The starting design is a 73-residue minibinder with three helices, modelled against a protein kinase family protein from Clostridia. The target sequence may represent a single domain of that protein.

Target: MISFIKNLISSQIPLPSKYSFVRYIGAGRFSKCYLITSSNNYYVLKLFRPTLLKGKMDIFFLEKEILSSIKHPSIPKIIDTIINRNIHAHILEYKSGKTIEELIFKDKYSFSRNEIYSIAKQLIDILKHIHNINIVHRDIRIPNVVLDKNQVYLIDFGMARYNNDLPYSIQEYLRS

Starting design: MSKAEDLKSLLKFLAIADEKKGKPSEEFLDEAEELLEKYKKAGDKEAAEEALKILKKLKKKAKEEEEEEEEEE

This is the structural model for those sequences.
Amino acid sequence: MISFIKNLISSQIPLPSKYSFVRYIGAGRFSKCYLITSSNNYYVLKLFRPTLLKGKMDIFFLEKEILSSIKHPSIPKIIDTIINRNIHAHILEYKSGKTIEELIFKDKYSFSRNEIYSIAKQLIDILKHIHNINIVHRDIRIPNVVLDKNQVYLIDFGMARYNNDLPYSIQEYLRS
Amino acid sequence: MSKAEDLKSLLKFLAIADEKKGKPSEEFLDEAEELLEKYKKAGDKEAAEEALKILKKLKKKAKEEEEEEEEEE
Repeated sequence: MISFIKNLISSQIPLPSKYSFVRYIGAGRFSKCYLITSSNNYYVLKLFRPTLLKGKMDIFFLEKEILSSIKHPSIPKIIDTIINRNIHAHILEYKSGKTIEELIFKDKYSFSRNEIYSIAKQLIDILKHIHNINIVHRDIRIPNVVLDKNQVYLIDFGMARYNNDLPYSIQEYLRS
Repeated sequence: MSKAEDLKSLLKFLAIADEKKGKPSEEFLDEAEELLEKYKKAGDKEAAEEALKILKKLKKKAKEEEEEEEEEE
């Protein structure tokens, strides 16, 4: 079953030849995510659902613009975008580790007081960074926080937006 | 949605993650408060006030634990 589903998905996705399918990661409201590999490196293929594109194409392009504007080691970079007739996808940097949700519910992990402080401090530093460039994440919750040993990553900017203003770079351009 | 809503979500996340052990440091709590007051002044009043209520509960709980730890020593 799983192997058949993987093969069917892989054959339907126009993945550039340099990438190979590894496994399904999960699904959200707007997309399905797959782990892919190239030259011993891992990436995430975020494939947007066709029904999302009915009148909501701005979500796809906004995530690309937002991730492209962020330079922070704790936030996955956007590597590439695939657009053809029926397929809209982003290729994102893979951040190793487990989500807080996985740690709590699958691993039954019990966080120490020091671990909670470290996670909290790293998260507020990430939020401070993106808020300074007028980006709000809008989906801060345990499936979207990855922990790899002591390192925190904030993932899934699919709900992210500028705080009711034009992107900072566009604002600067229009002012000139 | 607003910057203060991101912080409110973070504070809710921490309040739920480990009720017995999940107390952020005083440094974190002070930094969060500074940001929320900044966002409140910038017009994000309703979300910032809700987040500040959660923050005050976290601060009160952290103080009570410090007092209990000192008494045990």

All structures and binding outcomes here are computed predictions, not experimental measurements.

The binder's first helix lays L7, L10, F13 and L14 on a hydrophobic surface that includes target A120, L123, I124 and L127. Its second helix adds F28 and L35 alongside, and its third reaches target R113. Binder K3, D6 and Y39 gather around target H131. Each mutant is made from, and compared with, the best design so far, called the reference.

## Mutant 1: L10Q

With L10Q, the modelled interface deteriorates. Binder L10, in helix 1, rests against target L123, I124 and L127. The mutant cannot be placed reliably, so glutamine's contacts are unknown, but burying an amide among these aliphatic side chains would probably leave it without hydrogen-bond partners. Leucine stays.

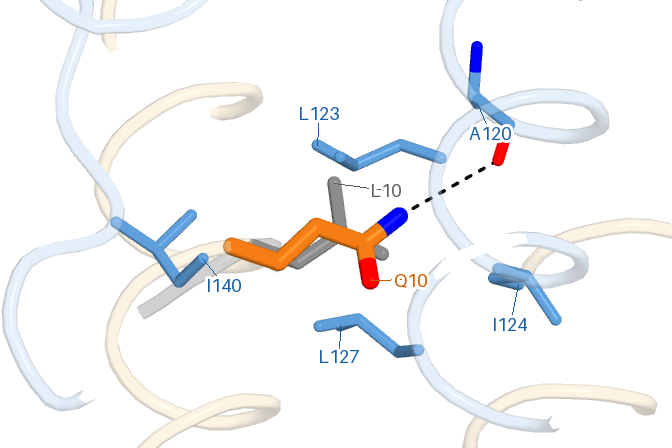
L10Q beside target A120, L123, I124, L127 and I140, with the old side chain gray, the new one orange and target residues blue. Throughout, dashed lines are the polar contacts of just the one model drawn; the description keeps to bonds found in a majority of the models.

## Mutant 2: E65A

E65A leaves predicted binding about the same. Binder E65, in helix 3, forms a salt bridge with target R113, whereas alanine makes no consistent contact. The pair apparently contributes little, as often happens when water competes for both charges. The mutation is not kept.

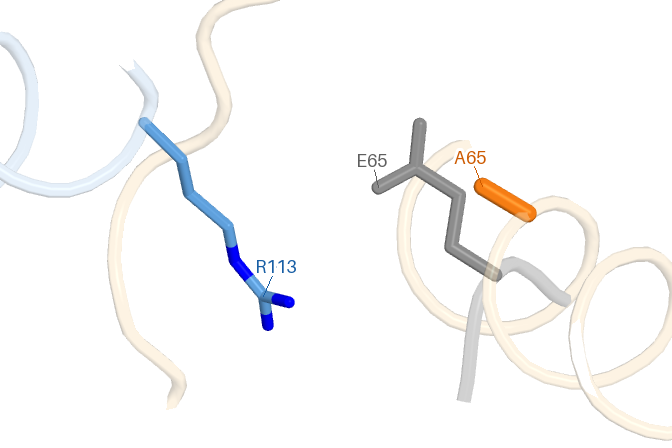
E65A with target R113.

## Mutant 3: D6N

The D6N mutant is predicted to bind far more weakly and is discarded. Binder D6, in helix 1, nestles among target L127, H131, V136, H137 and I140, hydrogen bonding to H131 and to the backbone of H137 and R138. The mutant's position is uncertain. Asparagine preserves the size but removes the charge and replaces an acceptor with a donor, which suggests that this site depends on carboxylate chemistry.

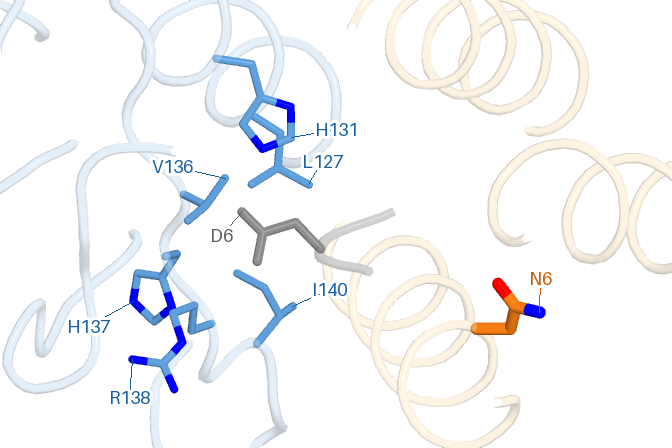
D6N, laid onto the reference pose, with target L127, H131, V136, H137, R138 and I140.

## Mutant 4: Y39H

Y39H gives a poorer predicted binder, so tyrosine stays. Binder Y39, in helix 2, both leans on target H131 and hydrogen bonds to it. No dependable arrangement emerges for the mutant. Histidine can also form hydrogen bonds, but may be too short to reproduce this one well.

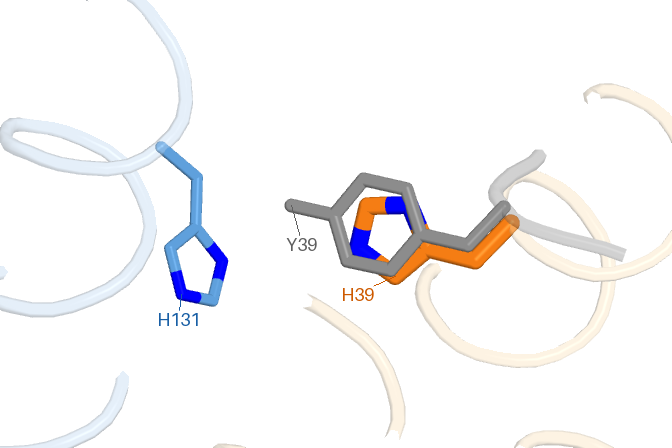
Y39H with target H131.

## Mutant 5: K38R

K38R is computed to be neutral and is not adopted. Neither lysine nor arginine at this helix 2 position engages the target steadily, and the positive charge is conserved.

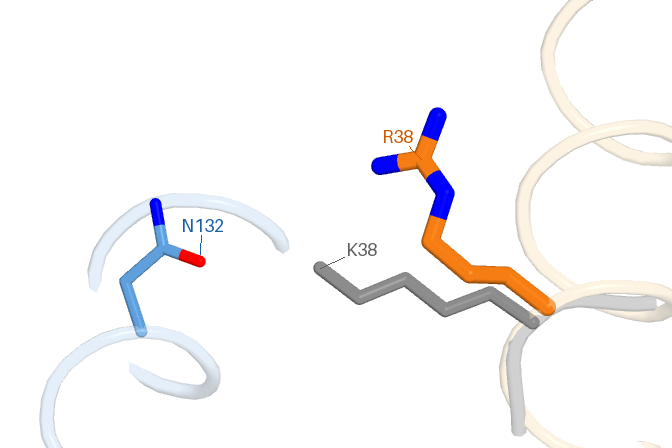
K38R with target N132.

## Mutant 6: Y39F

Y39F is computed to be strongly unfavorable. Phenylalanine retains the ring but lacks the hydroxyl needed for tyrosine's hydrogen bond to target H131, and the mutant has no well-defined placement. Together with the milder loss from histidine, this suggests that binder position 39 needs a polar group as well as a ring. The starting design remains the reference.

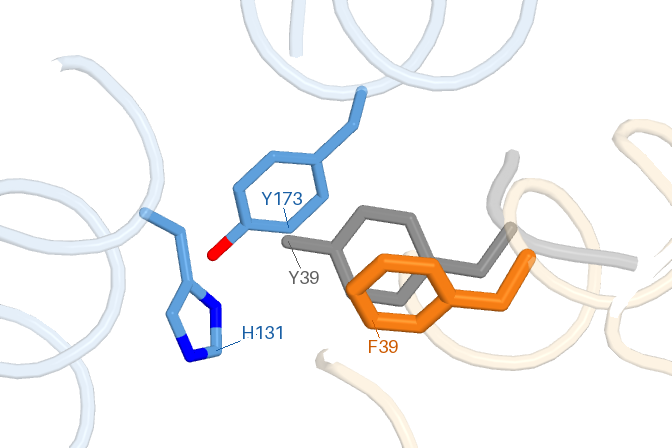
Y39F with target H131 and Y173.

## Mutant 7: D18A

With D18A, the modelled interface improves, and this mutant becomes the reference. Binder D18, in helix 1, only grazes target I116, and alanine makes no steady contact, so new contacts do not explain the gain. Removing a charge beside a hydrophobic surface may help, as may alanine's greater preference for helices.

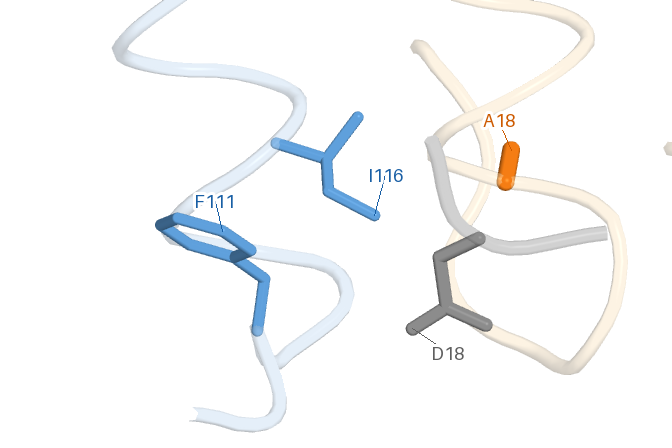
D18A with target F111 and I116.

## Mutant 8: F28R

F28R makes little difference to predicted binding. Binder F28, in helix 2, covers target A120 and I124, whereas arginine lies near the like charge of target R113.

The binder also shifts. Its L7 and E31 lose their packing against target I124, and its S25 leaves target Y117. In exchange, binder I16 meets target I142, binder A18 meets target I116, and binder E27 forms a salt bridge with target R113. These changes plausibly offset one another: an unchanged outcome can conceal a rearranged interface. The reference keeps phenylalanine.

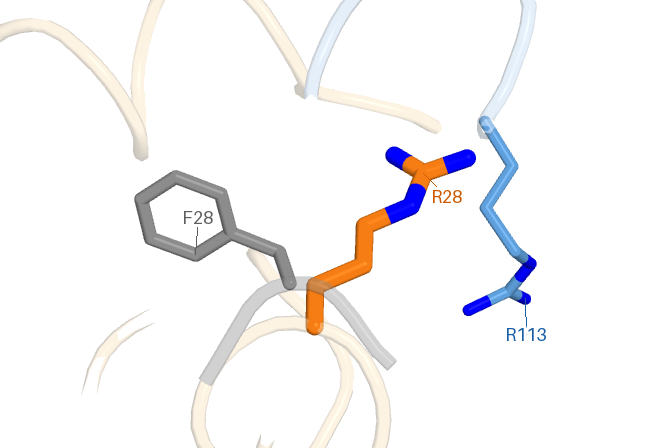
F28R with target R113, the old binder laid onto the new pose.

## Mutant 9: S2M

S2M yields a much poorer predicted binder and is dropped. Binder S2, in the loop just before helix 1, only brushes target V136 and N163, and the mutant's contacts cannot be assigned with confidence. Such light contact does not account for the loss. Methionine may be too bulky here, or serine may help cap the start of the helix.

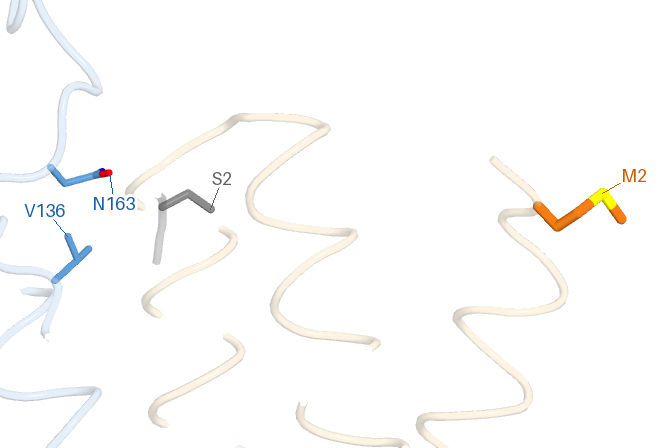
S2M, laid onto the reference pose, with target V136 and N163.

## Mutant 10: G22H

The G22H mutant is predicted to bind far more tightly. Binder G22, in the loop between helices 1 and 2, scarcely reaches target R113 and I116. Histidine settles against target S112 and R113, probably extending the interface where glycine has no side chain to offer. The new reference carries both D18A and G22H.

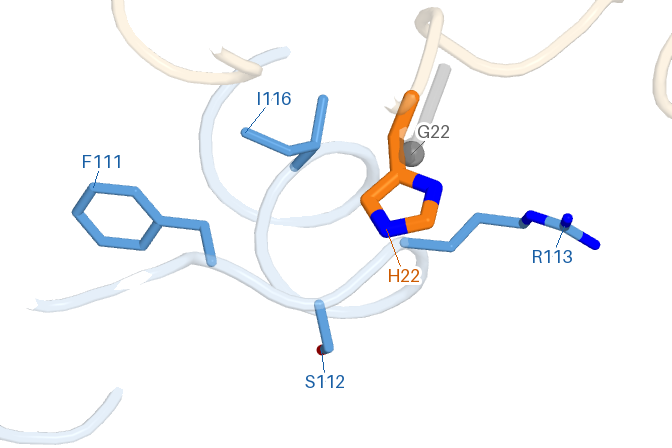
G22H with target F111, S112, R113 and I116.

## Mutant 11: M1G

M1G is computed to be favorable and joins D18A and G22H in the reference. The binder's terminal methionine lies against target R138, while glycine only skims target V136, R138, R161 and N163. Since packing is reduced, the contacts offer no direct explanation. A long hydrophobic side chain may simply fit poorly in this largely polar corner.

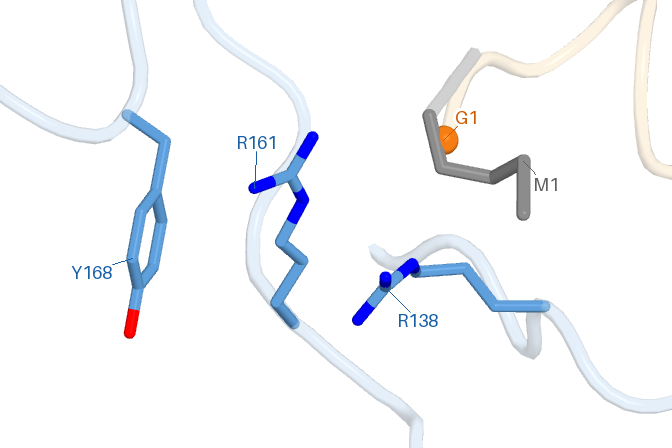
M1G with target R138, R161 and Y168.

## Mutant 12: A17V

After A17V, the modelled interface is about as good as before. Binder A17, in helix 1, lightly touches target I100, I104, F111 and I116. The larger valine makes fuller contact with target F111, but binder I16 loses its contact with target I142, perhaps cancelling the benefit. Alanine is retained.

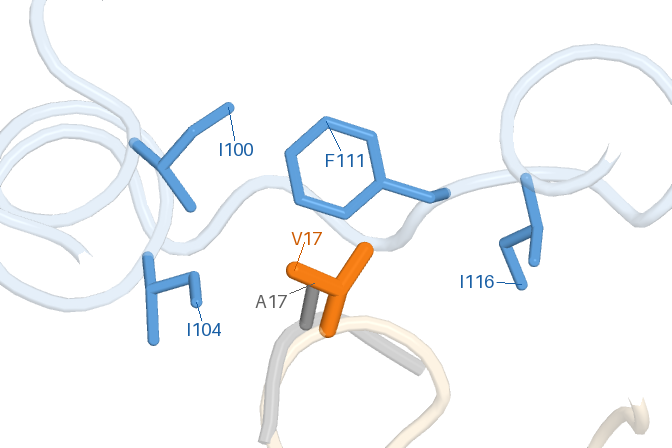
A17V with target I100, I104, F111 and I116.

## Mutant 13: S2P

With S2P, the modelled interface deteriorates sharply. Proline presses against target V136 and N163, which serine only grazes, while binder H22 loses a contact it makes with target I116 in the reference. Proline lacks a hydroxyl and restricts the backbone, so it may disturb the start of helix 1 despite its closer packing. Serine stays.

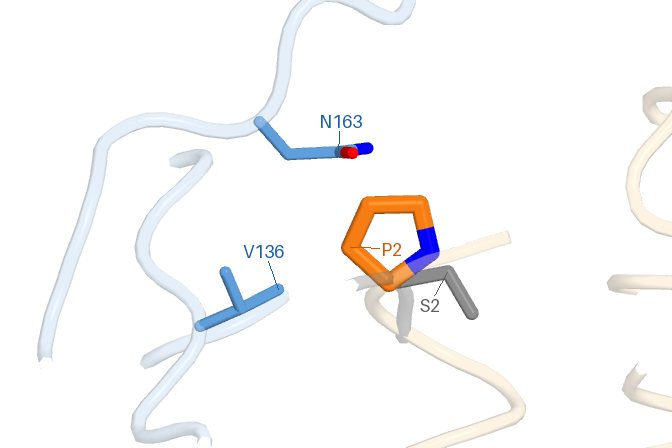
S2P with target V136 and N163.

## Mutant 14: S2T

The S2T mutant is predicted to bind about as well as the reference, which stands. Threonine keeps serine's faint contact with target V136 and N163. Both are small, hydroxyl-bearing residues that often cap helices, which could explain why they suit this position and methionine and proline do not.

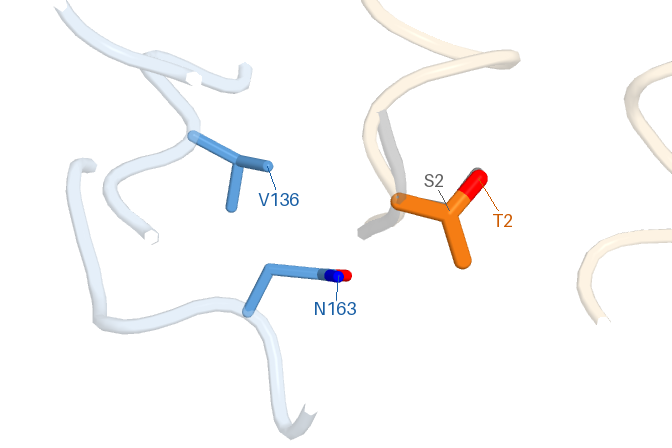
S2T with target V136 and N163.

## Mutant 15: E31Q

E31Q has essentially no effect on predicted binding and is not carried forward. Binder E31, in helix 2, forms salt bridges with target K121 and K128, rests on target I124 and lies near the negative target D125. Glutamine keeps only the packing. The lost attraction may be balanced by relief from repulsion.

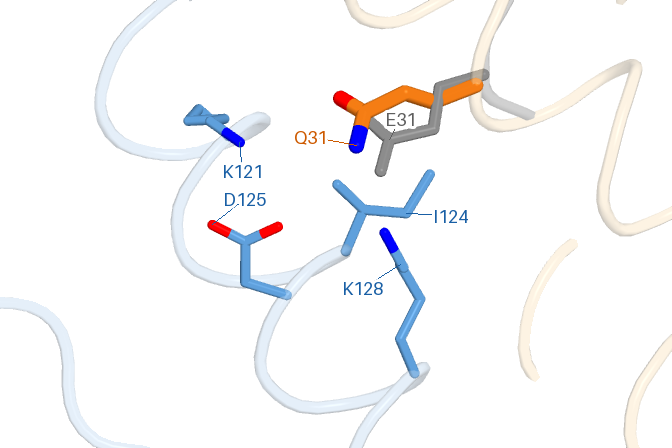
E31Q with target K121, I124, D125 and K128.

## What the target wants

The best design combines M1G, D18A and G22H. It is a far better predicted binder than the start, and its interface is modelled with confidence.

Final design: GSKAEDLKSLLKFLAIAAEKKHKPSEEFLDEAEELLEKYKKAGDKEAAEEALKILKKLKKKAKEEEEEEEEEE

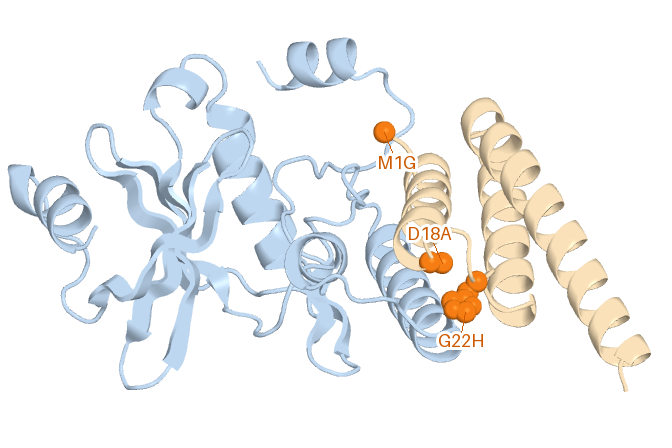
The final complex, with the target pale blue, the binder pale orange and side chains that differ from the start as orange spheres.

The predictions favor a hydrophobic helical face with polar anchors at both ends. Binder L10 sits on target L123, I124 and L127, where glutamine is unfavorable. Binder L7, F13, L14, I16, F28 and L35 complete this face, although of these only F28 is tested, and it tolerates arginine with a shift in pose.

Around target H131, the predictions favor aspartate at binder position 6 and tyrosine at 39, and even their close relatives asparagine and phenylalanine are best avoided. At the other end, they favor histidine over glycine at 22. In the final model, it hydrogen bonds to the backbone of target F111 and R113.

Small side chains suit the binder's first positions: glycine at 1, and serine or threonine at 2 in preference to methionine or proline. Alanine is favored over aspartate at 18, where it ends up against target I116. The salt bridges from binder positions 31 and 65 each appear dispensable, so the predictions put hydrophobic fit and well-placed hydrogen bonds first.